The starting design is a 70-residue minibinder set against fatty acid-binding protein 1-like isoform X1 from Papilionoidea (the target sequence may be one domain of it). All structures and binding changes here are computer predictions, not lab measurements.

Target: MSSFLGISYSHDKDENFKEFLDNLGIPAEIAAAWLQSKPSPKLEKDGDTYIASTTDENGEKKELKFESGVEFEEEILPGITAKTVFTVEPEQAIQVQTFPDGRSITYKRQYKDKDLVVELTLSTWDGSATRYYKAE

Starting binder: GKPGFMEQIVEYFKDSPEAFKKYIEKLREDIETGKAAKSYSFLNRFQLKLLAKWLEREREELIKEKEENQ

Predicted starting complex, target first:
């Protein structure tokens, strides 16, 4: 059983995250609000099902339930879904969201000791961003 | 390049402001009932409120443009 399962992580710092949001193509006021958001991620396992959750500063929780490596539909906004593959390995978890227009976002999560490091990339952008987290 | 994800919503509804209104109403209802905070993975509740306001402004601009072109 992987050591990161069931552990909540708190945001520490970012590199290039504003540039990632600028290249995501969302309204500036929403990007600014997103830049200030520091939800706490947790990855859990229940049988063959994984539960990826985030808890925000107000205690509000979002959950994604999936099987490792099996494509599922992830509802983004009303009537808008991504096709998502979320693959869990012994020390990493990789999530790829593919949108109807063919663009994709990739989240590469690396778990080591008490650290979680998340690299974010876009199919339409040559750069990358990194979000750093510590185990709570 | 392609329009951003949220600009694509505006583009989808550009010829149907009434359908756009219903979409925004559903989004606001989902925010009020708490469904959006649980279901829509991209944005938190505060960010969804900002999106709803931005979409309404965009809808008002579409209506204004149609009235000016008539």
């Amino acid at each position: 059983m992987s050591s990161f399962l069931g552990i909540s992580y708190s945001h520490d710092k970012d590199e290039n995250f504003k540039e990632f949001l600028d290249n995501l193509g969302i309204p500036a006021e929403i990007a600014a609000a997103w830049l200030q958001s520091k939800p706490s991620p947790k990855l859990e396992k229940d049988g063959d099902t994984y539960i990826a959750s985030t808890t925000d500063e107000n205690g509000e929780k979002k959950e994604l339930k999936f099987e490792s490596g099996v494509e599922f539909e992830e509802e983004i906004l009303p009537g808008i879904t991504a096709k998502t593959v979320f693959t869990v390995e012994p020390e990493q978890a990789i999530q790829v969201q593919t949108f109807p227009d063919g663009r994709s976002i990739t989240y590469k999560r690396q778990y080591k000791d008490k650290d979680l490091v998340v690299e974010l990339t876009l199919s339409t952008w040559d750069g990358s961003a990194t979000r750093y987290y510590k185990a709570e | 390049g392609k329009p951003g994800f949220m600009e694509q919503i505006v583009e989808y509804f550009k010829d149907s402001p009434e359908a756009f209104k219903k979409y925004i109403e559903k989004l606001r209802e989902d925010i009020e009932t708490g469904k959006a905070a649980k279901s829509y993975s991209f944005l938190n509740r505060f960010q969804l409120k900002l999106l709803a306001k931005w979409l309404e402004r965009e809808r008002e601009e579409l209506i204004k443009e149609k009235e000016e072109n008539q």

The binder's first helix puts Phe5 against target Leu24, Phe99 and Arg103. Its loop from Tyr40 to Leu43 follows the target strand around Glu75, with Phe42 among hydrophobic side chains. Its fourth helix lies along the target helix carrying Glu29, Ile30, Ala33 and Trp34. Each variant is built on the best design so far, the current lead, and compared with it.

## Variant 1: G4H+M6L

The G4H+M6L variant's predicted grip is about the same as before. Binder Gly4 hardly reaches the target, whereas His4 rests on target Leu24, Gly25 and Ile26. Leu6 keeps methionine's contacts with target Ile26 and Pro27 but loses Ile30. The gains and losses may cancel, and the starting design stays the lead.

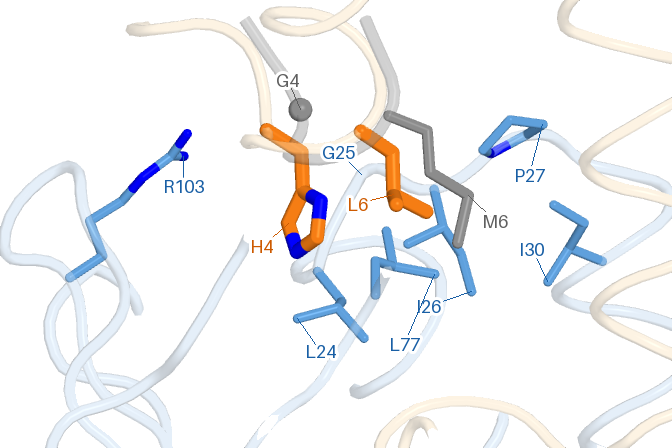
G4H+M6L near target Leu24, Gly25, Ile26 and Pro27, with old side chains gray, new ones orange and target residues blue. Here and below, any dashes link polar atoms that lie close in one sampled model; the discussion ignores those that don't recur across predictions.

## Variant 2: R45Y+L48Y

Adding R45Y+L48Y should make little difference to binding. In the fourth helix, Tyr48 packs against target Leu77, which leucine only grazes, and hydrogen-bonds to the backbone of target Ile76. However, Tyr45 mostly gives up arginine's contact with target Glu60. It looks like an even trade, and neither swap is kept.

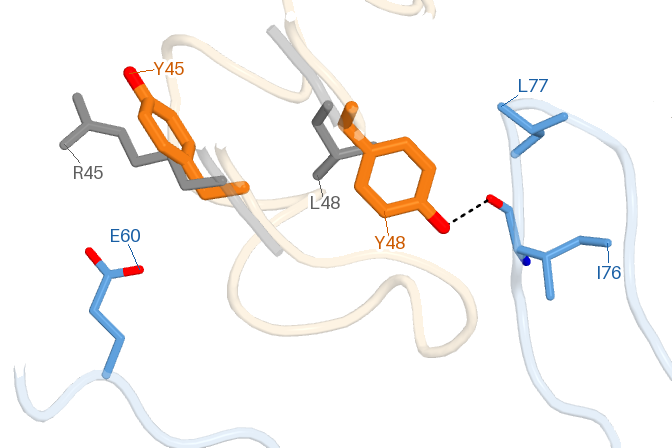
R45Y+L48Y with target Glu60, Ile76 and Leu77.

## Variant 3: K38L

If I had to sum up the prediction for K38L in a word, it'd be neutral. Lys38, in the third helix, only brushes target Lys61, Lys62 and Glu63, and leucine brushes just Lys61. There is probably little to lose here, and the lead stands.

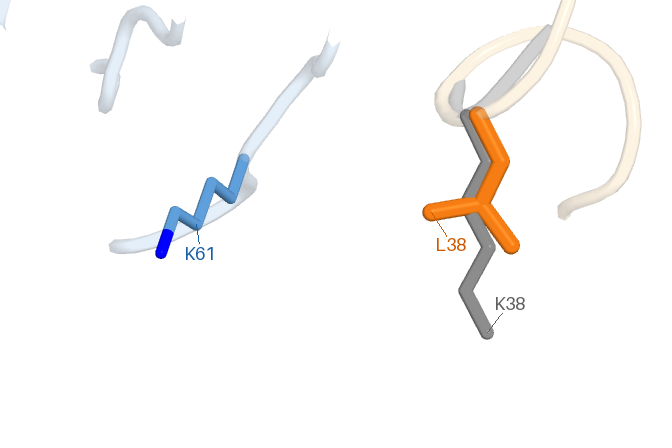
K38L beside target Lys61.

## Variant 4: F5K+L48V

The F5K+L48V variant's modelled grip is far looser. It has no reliable pose, so the new contacts can't be read. My suspect is the charged lysine replacing Phe5 beside target Leu24 and Phe99, since binder Leu48 has little contact to lose. The swaps aren't tested separately, and both are dropped.

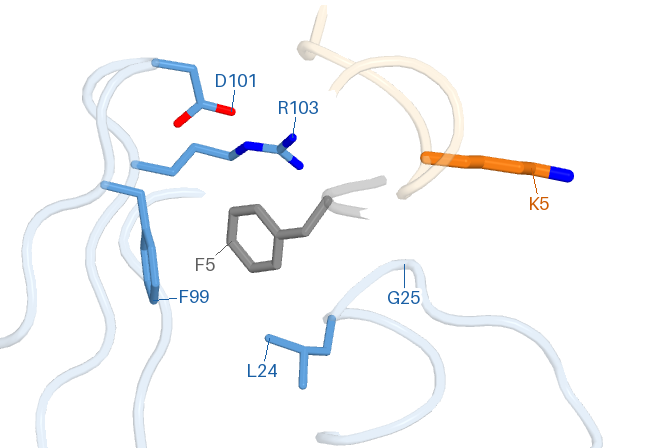
F5K laid onto the current lead's pose, near target Leu24, Phe99 and Arg103.

## Variant 5: K2P

Adding K2P to the binder should make binding tighter. In the N-terminal loop, Lys2 hydrogen-bonds to the backbone of target Asp101, while Pro2 instead leans on target Arg103. Proline may help by stiffening the loop or by removing a positive charge near that arginine. Farther away, binder Gln47 gains a hydrogen bond to target Ser37. This becomes the current lead.

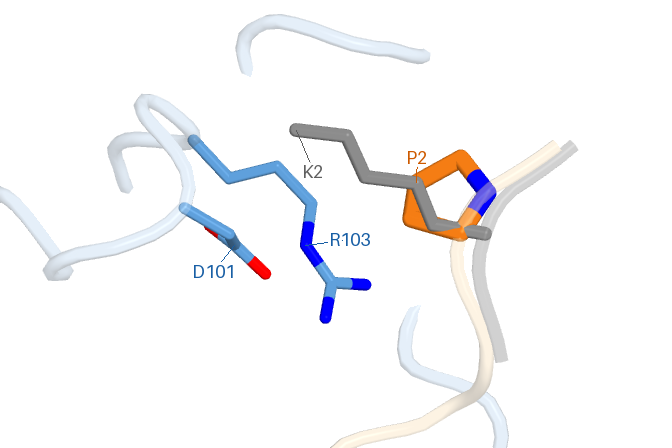
K2P with target Asp101 and Arg103.

## Variant 6: F5V+Q47V

My short summary of F5V+Q47V is that predicted binding is much worse. Val5 loses the ring's packing against target Leu24, Ile80 and Phe99. Val47 still meets target Ala33, but lacks glutamine's contact with Trp34 and its hydrogen bonds to Ser37 and the Ala33 backbone. Valine may be too short at either site, and neither swap stays.

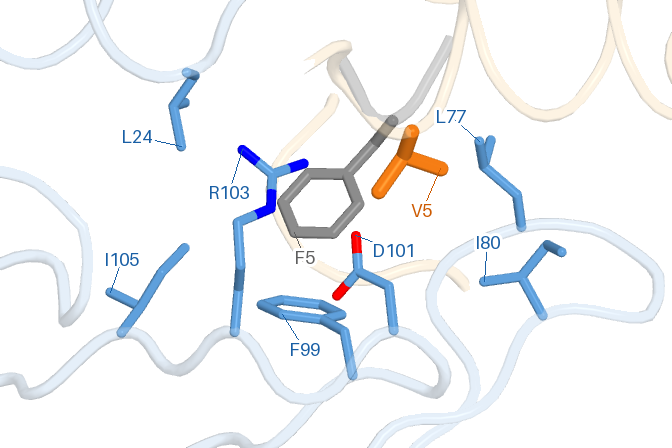
F5V among target Leu24, Ile80, Phe99 and Arg103.

## Variant 7: S41T+L51F

The S41T+L51F variant's computed grip is tighter than before. Thr41 keeps serine's hydrogen bond to target Glu74 and the backbone pairing with target Glu75 and Ile76. It sheds some other contacts with that strand but reaches target Leu64, plausibly through its extra methyl group. Phe51 spans target Ile30 and Leu77, where the lead's leucine meets only Ile30. Either could explain the gain, and both join the current lead.

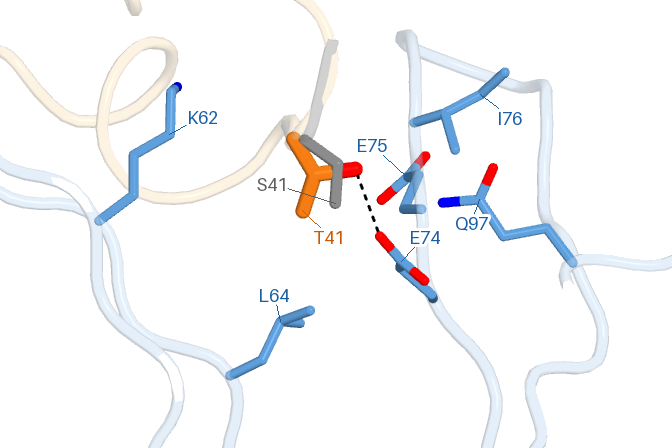
S41T with target Leu64, Glu74, Glu75 and Ile76.

## Variant 8: M6H+A36S

Adding M6H+A36S should weaken binding considerably. His6 stays on target Ile26 and Pro27 but loses methionine's reach to Ile30 and Leu77. Ser36 gains a backbone hydrogen bond to target Lys62 as binder Ala37 loses one. Leu6 also lets go of Ile30 in variant 1 without evident cost, so histidine's polarity or the lost Leu77 contact may matter more. The lead is unchanged.

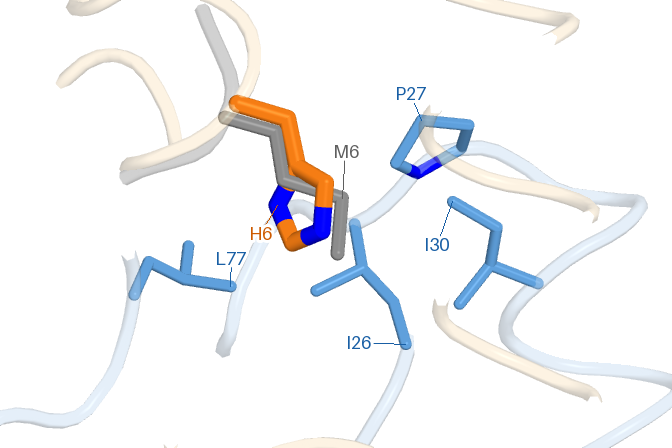
M6H with target Ile26, Pro27, Ile30 and Leu77.

## Variant 9: Q47I+R57W

In brief, the prediction for Q47I+R57W is far worse. In the current lead, Gln47 sits against target Ala33 and Trp34, and Arg57 forms a salt bridge with target Glu29. Tryptophan cannot replace that charge pair, but without a trustworthy pose I can't assign blame. Both swaps are discarded.

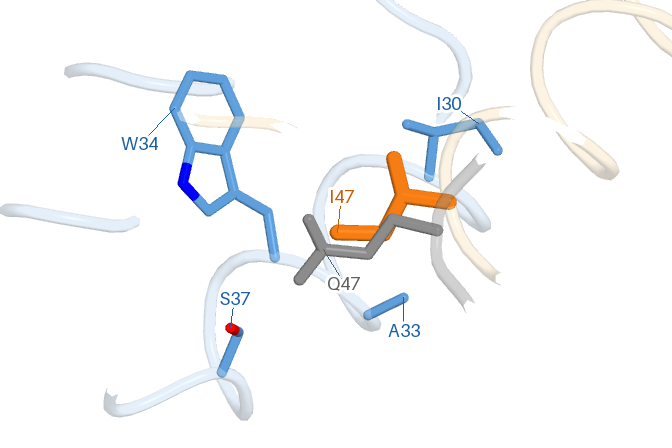
Q47I near target Ile30, Ala33, Trp34 and Ser37.

## Variant 10: F42V+F51M

The F42V+F51M variant's expected hold on the target is much looser. Binder Phe42 touches target Leu24, Trp34, Ile76, Leu77 and Ile105. Valine retains only Trp34 and Ile76, and loses the backbone pairing with Ile76. Met51 keeps target Leu77 but loses Ile30. Removing both rings probably leaves the hydrophobic center underfilled, so the lead stands.

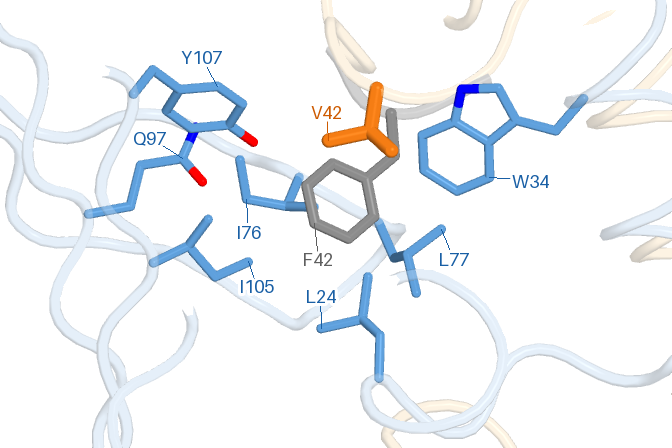
F42V among target Leu24, Trp34, Ile76, Leu77 and Ile105.

## Variant 11: G4S+E58K

Adding G4S+E58K should make binding weaker. Ser4 gains a hydrogen bond to the backbone of target Gly25, but neighboring binder Phe5 comes off target Leu24, Ile76 and Ile80. Binder position 58 has no lasting target contact either way. The lost packing seems the likeliest cause, though a charge effect is possible. Neither swap is kept.

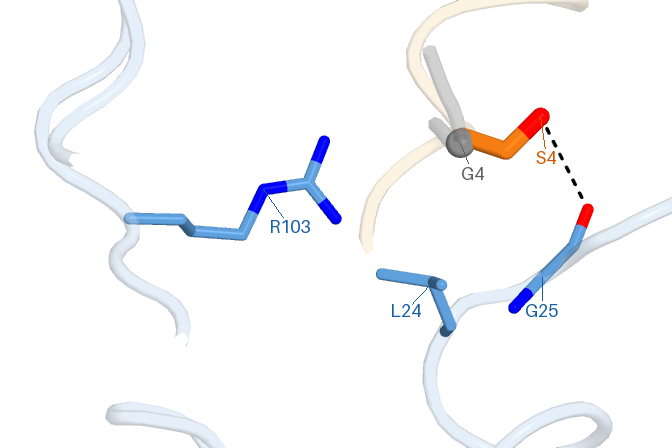
G4S with target Leu24, Gly25 and Arg103.

## Variant 12: S39E+F51N

Summed up, S39E+F51N is predicted to be much worse, and no dependable pose emerges. Asn51 puts a polar amide where phenylalanine covers target Ile30 and Leu77. Glu39 adds a negative charge where serine skims target Glu75. Either mismatch could be responsible, and the lead stays.

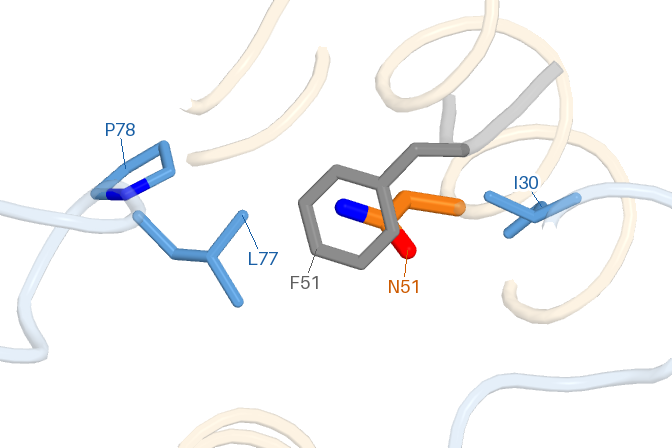
F51N laid onto the current lead's pose, near target Ile30, Leu77 and Pro78.

## Variant 13: F5L+S39T

The F5L+S39T variant's predicted grip is tighter. Leu5 gives up the ring's contacts with target Ile76 and Arg103 but keeps Leu24, Ile80 and Phe99, and its backbone now hydrogen-bonds to that of Leu24. Thr39 settles against target Glu75, which serine scarcely reaches. Position 5 apparently doesn't need an aromatic ring, though the credit can't be divided. Both swaps enter the current lead.

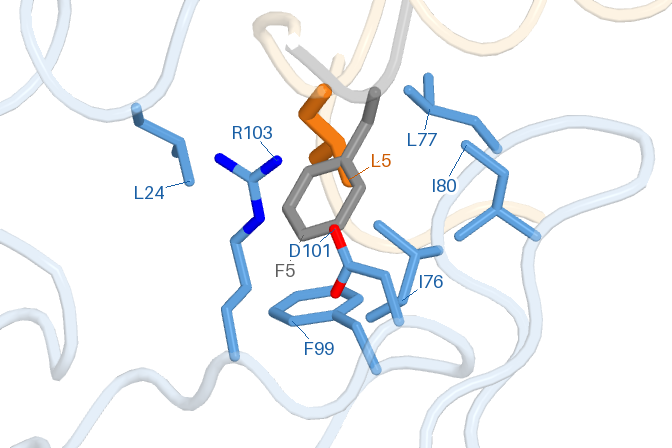
F5L among target Leu24, Ile76, Ile80 and Phe99.

## Variant 14: P2R+L50A

Adding P2R+L50A is expected to weaken binding sharply. Pro2 by now only grazes target Arg103. Arg2 packs against it and hydrogen-bonds to the backbone of target Asp101, but brings like charges together. Ala50 touches target Ile30 in place of leucine's contact with Glu29, and binder Leu5 loses its hold on target Leu24. Repulsion and lost packing may both contribute, and the pair is dropped.

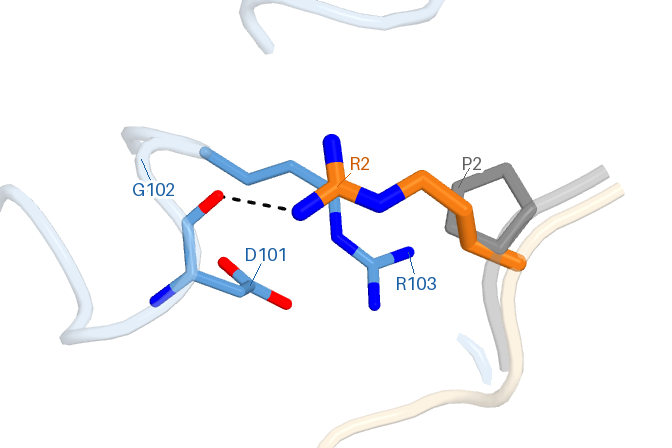
P2R with target Asp101, Gly102 and Arg103.

## Variant 15: F46R+Q47I

In a word, the forecast for F46R+Q47I is worse. Arg46 largely loses phenylalanine's contact with target Ala33. Ile47 still lies against target Ala33 and Trp34, but cannot make glutamine's hydrogen bonds to Ser37 and the Ala33 backbone. Packing gained elsewhere apparently doesn't compensate, so the lead remains.

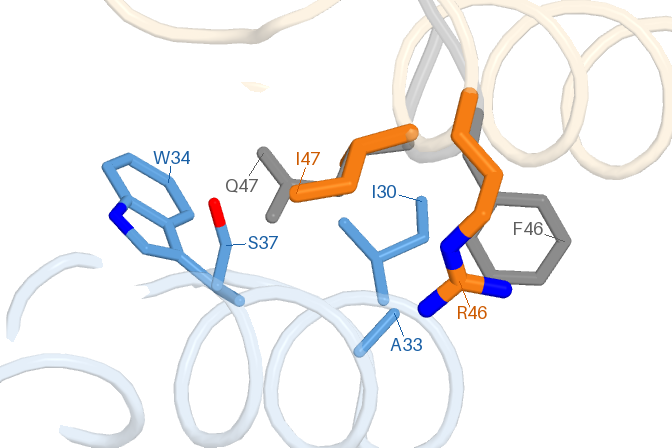
F46R+Q47I with target Ile30, Ala33, Trp34 and Ser37.

## Variant 16: A52L

The A52L variant's modelled grip is essentially unchanged. Neither side chain at this fourth-helix position makes sustained contact with the target, which probably explains the result. Binder Arg45 loses its packing against target Glu60 at no apparent cost. The swap isn't carried forward.

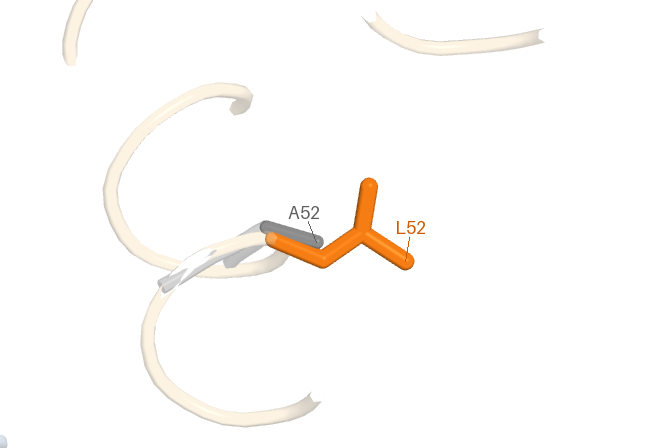
A52L, with no target residue close enough to draw.

## What the predictions favor

The best design overall is variant 13, carrying K2P+F5L+S39T+S41T+L51F. It has a confidently modelled interface and is predicted to bind far better than the start.

Final binder: GPPGLMEQIVEYFKDSPEAFKKYIEKLREDIETGKAAKTYTFLNRFQLKLFAKWLEREREELIKEKEENQ

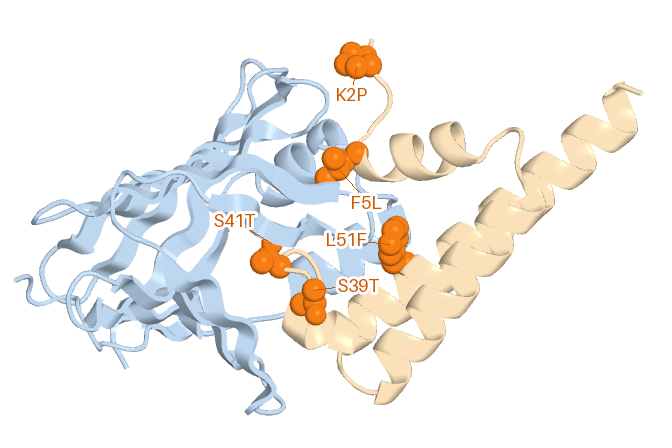
The final complex, with the target pale blue, the binder pale orange and side chains changed from the start as orange spheres.

The predictions favor a binder that covers the target's hydrophobic surface around Leu24, Ile30, Trp34, Ile76, Leu77 and Ile80. On the binder, that means leucine or phenylalanine at 5, a nonpolar chain such as methionine at 6, and phenylalanine at 42 and 51. Most swaps come in pairs, so these individual preferences are inferences.

Around that core, the favored design pairs Thr41 with the target strand from Glu74 to Ile76 and rests Thr39 on target Glu75. It keeps Gln47 for hydrogen bonds to target Ala33 and Ser37, and Arg57 opposite target Glu29. Proline at binder position 2 is the only gain traced to a single swap, while the changes tried at 38 and 52, and the paired tyrosines at 45 and 48, offer no net benefit.

The predictions argue against valine at binder positions 5 or 42, polar or charged residues at 5, 6 or 51, replacing Gln47 with a branched hydrophobic residue, and positive charge beside target Arg103. A new hydrogen bond at the edge doesn't appear worth losing core packing for.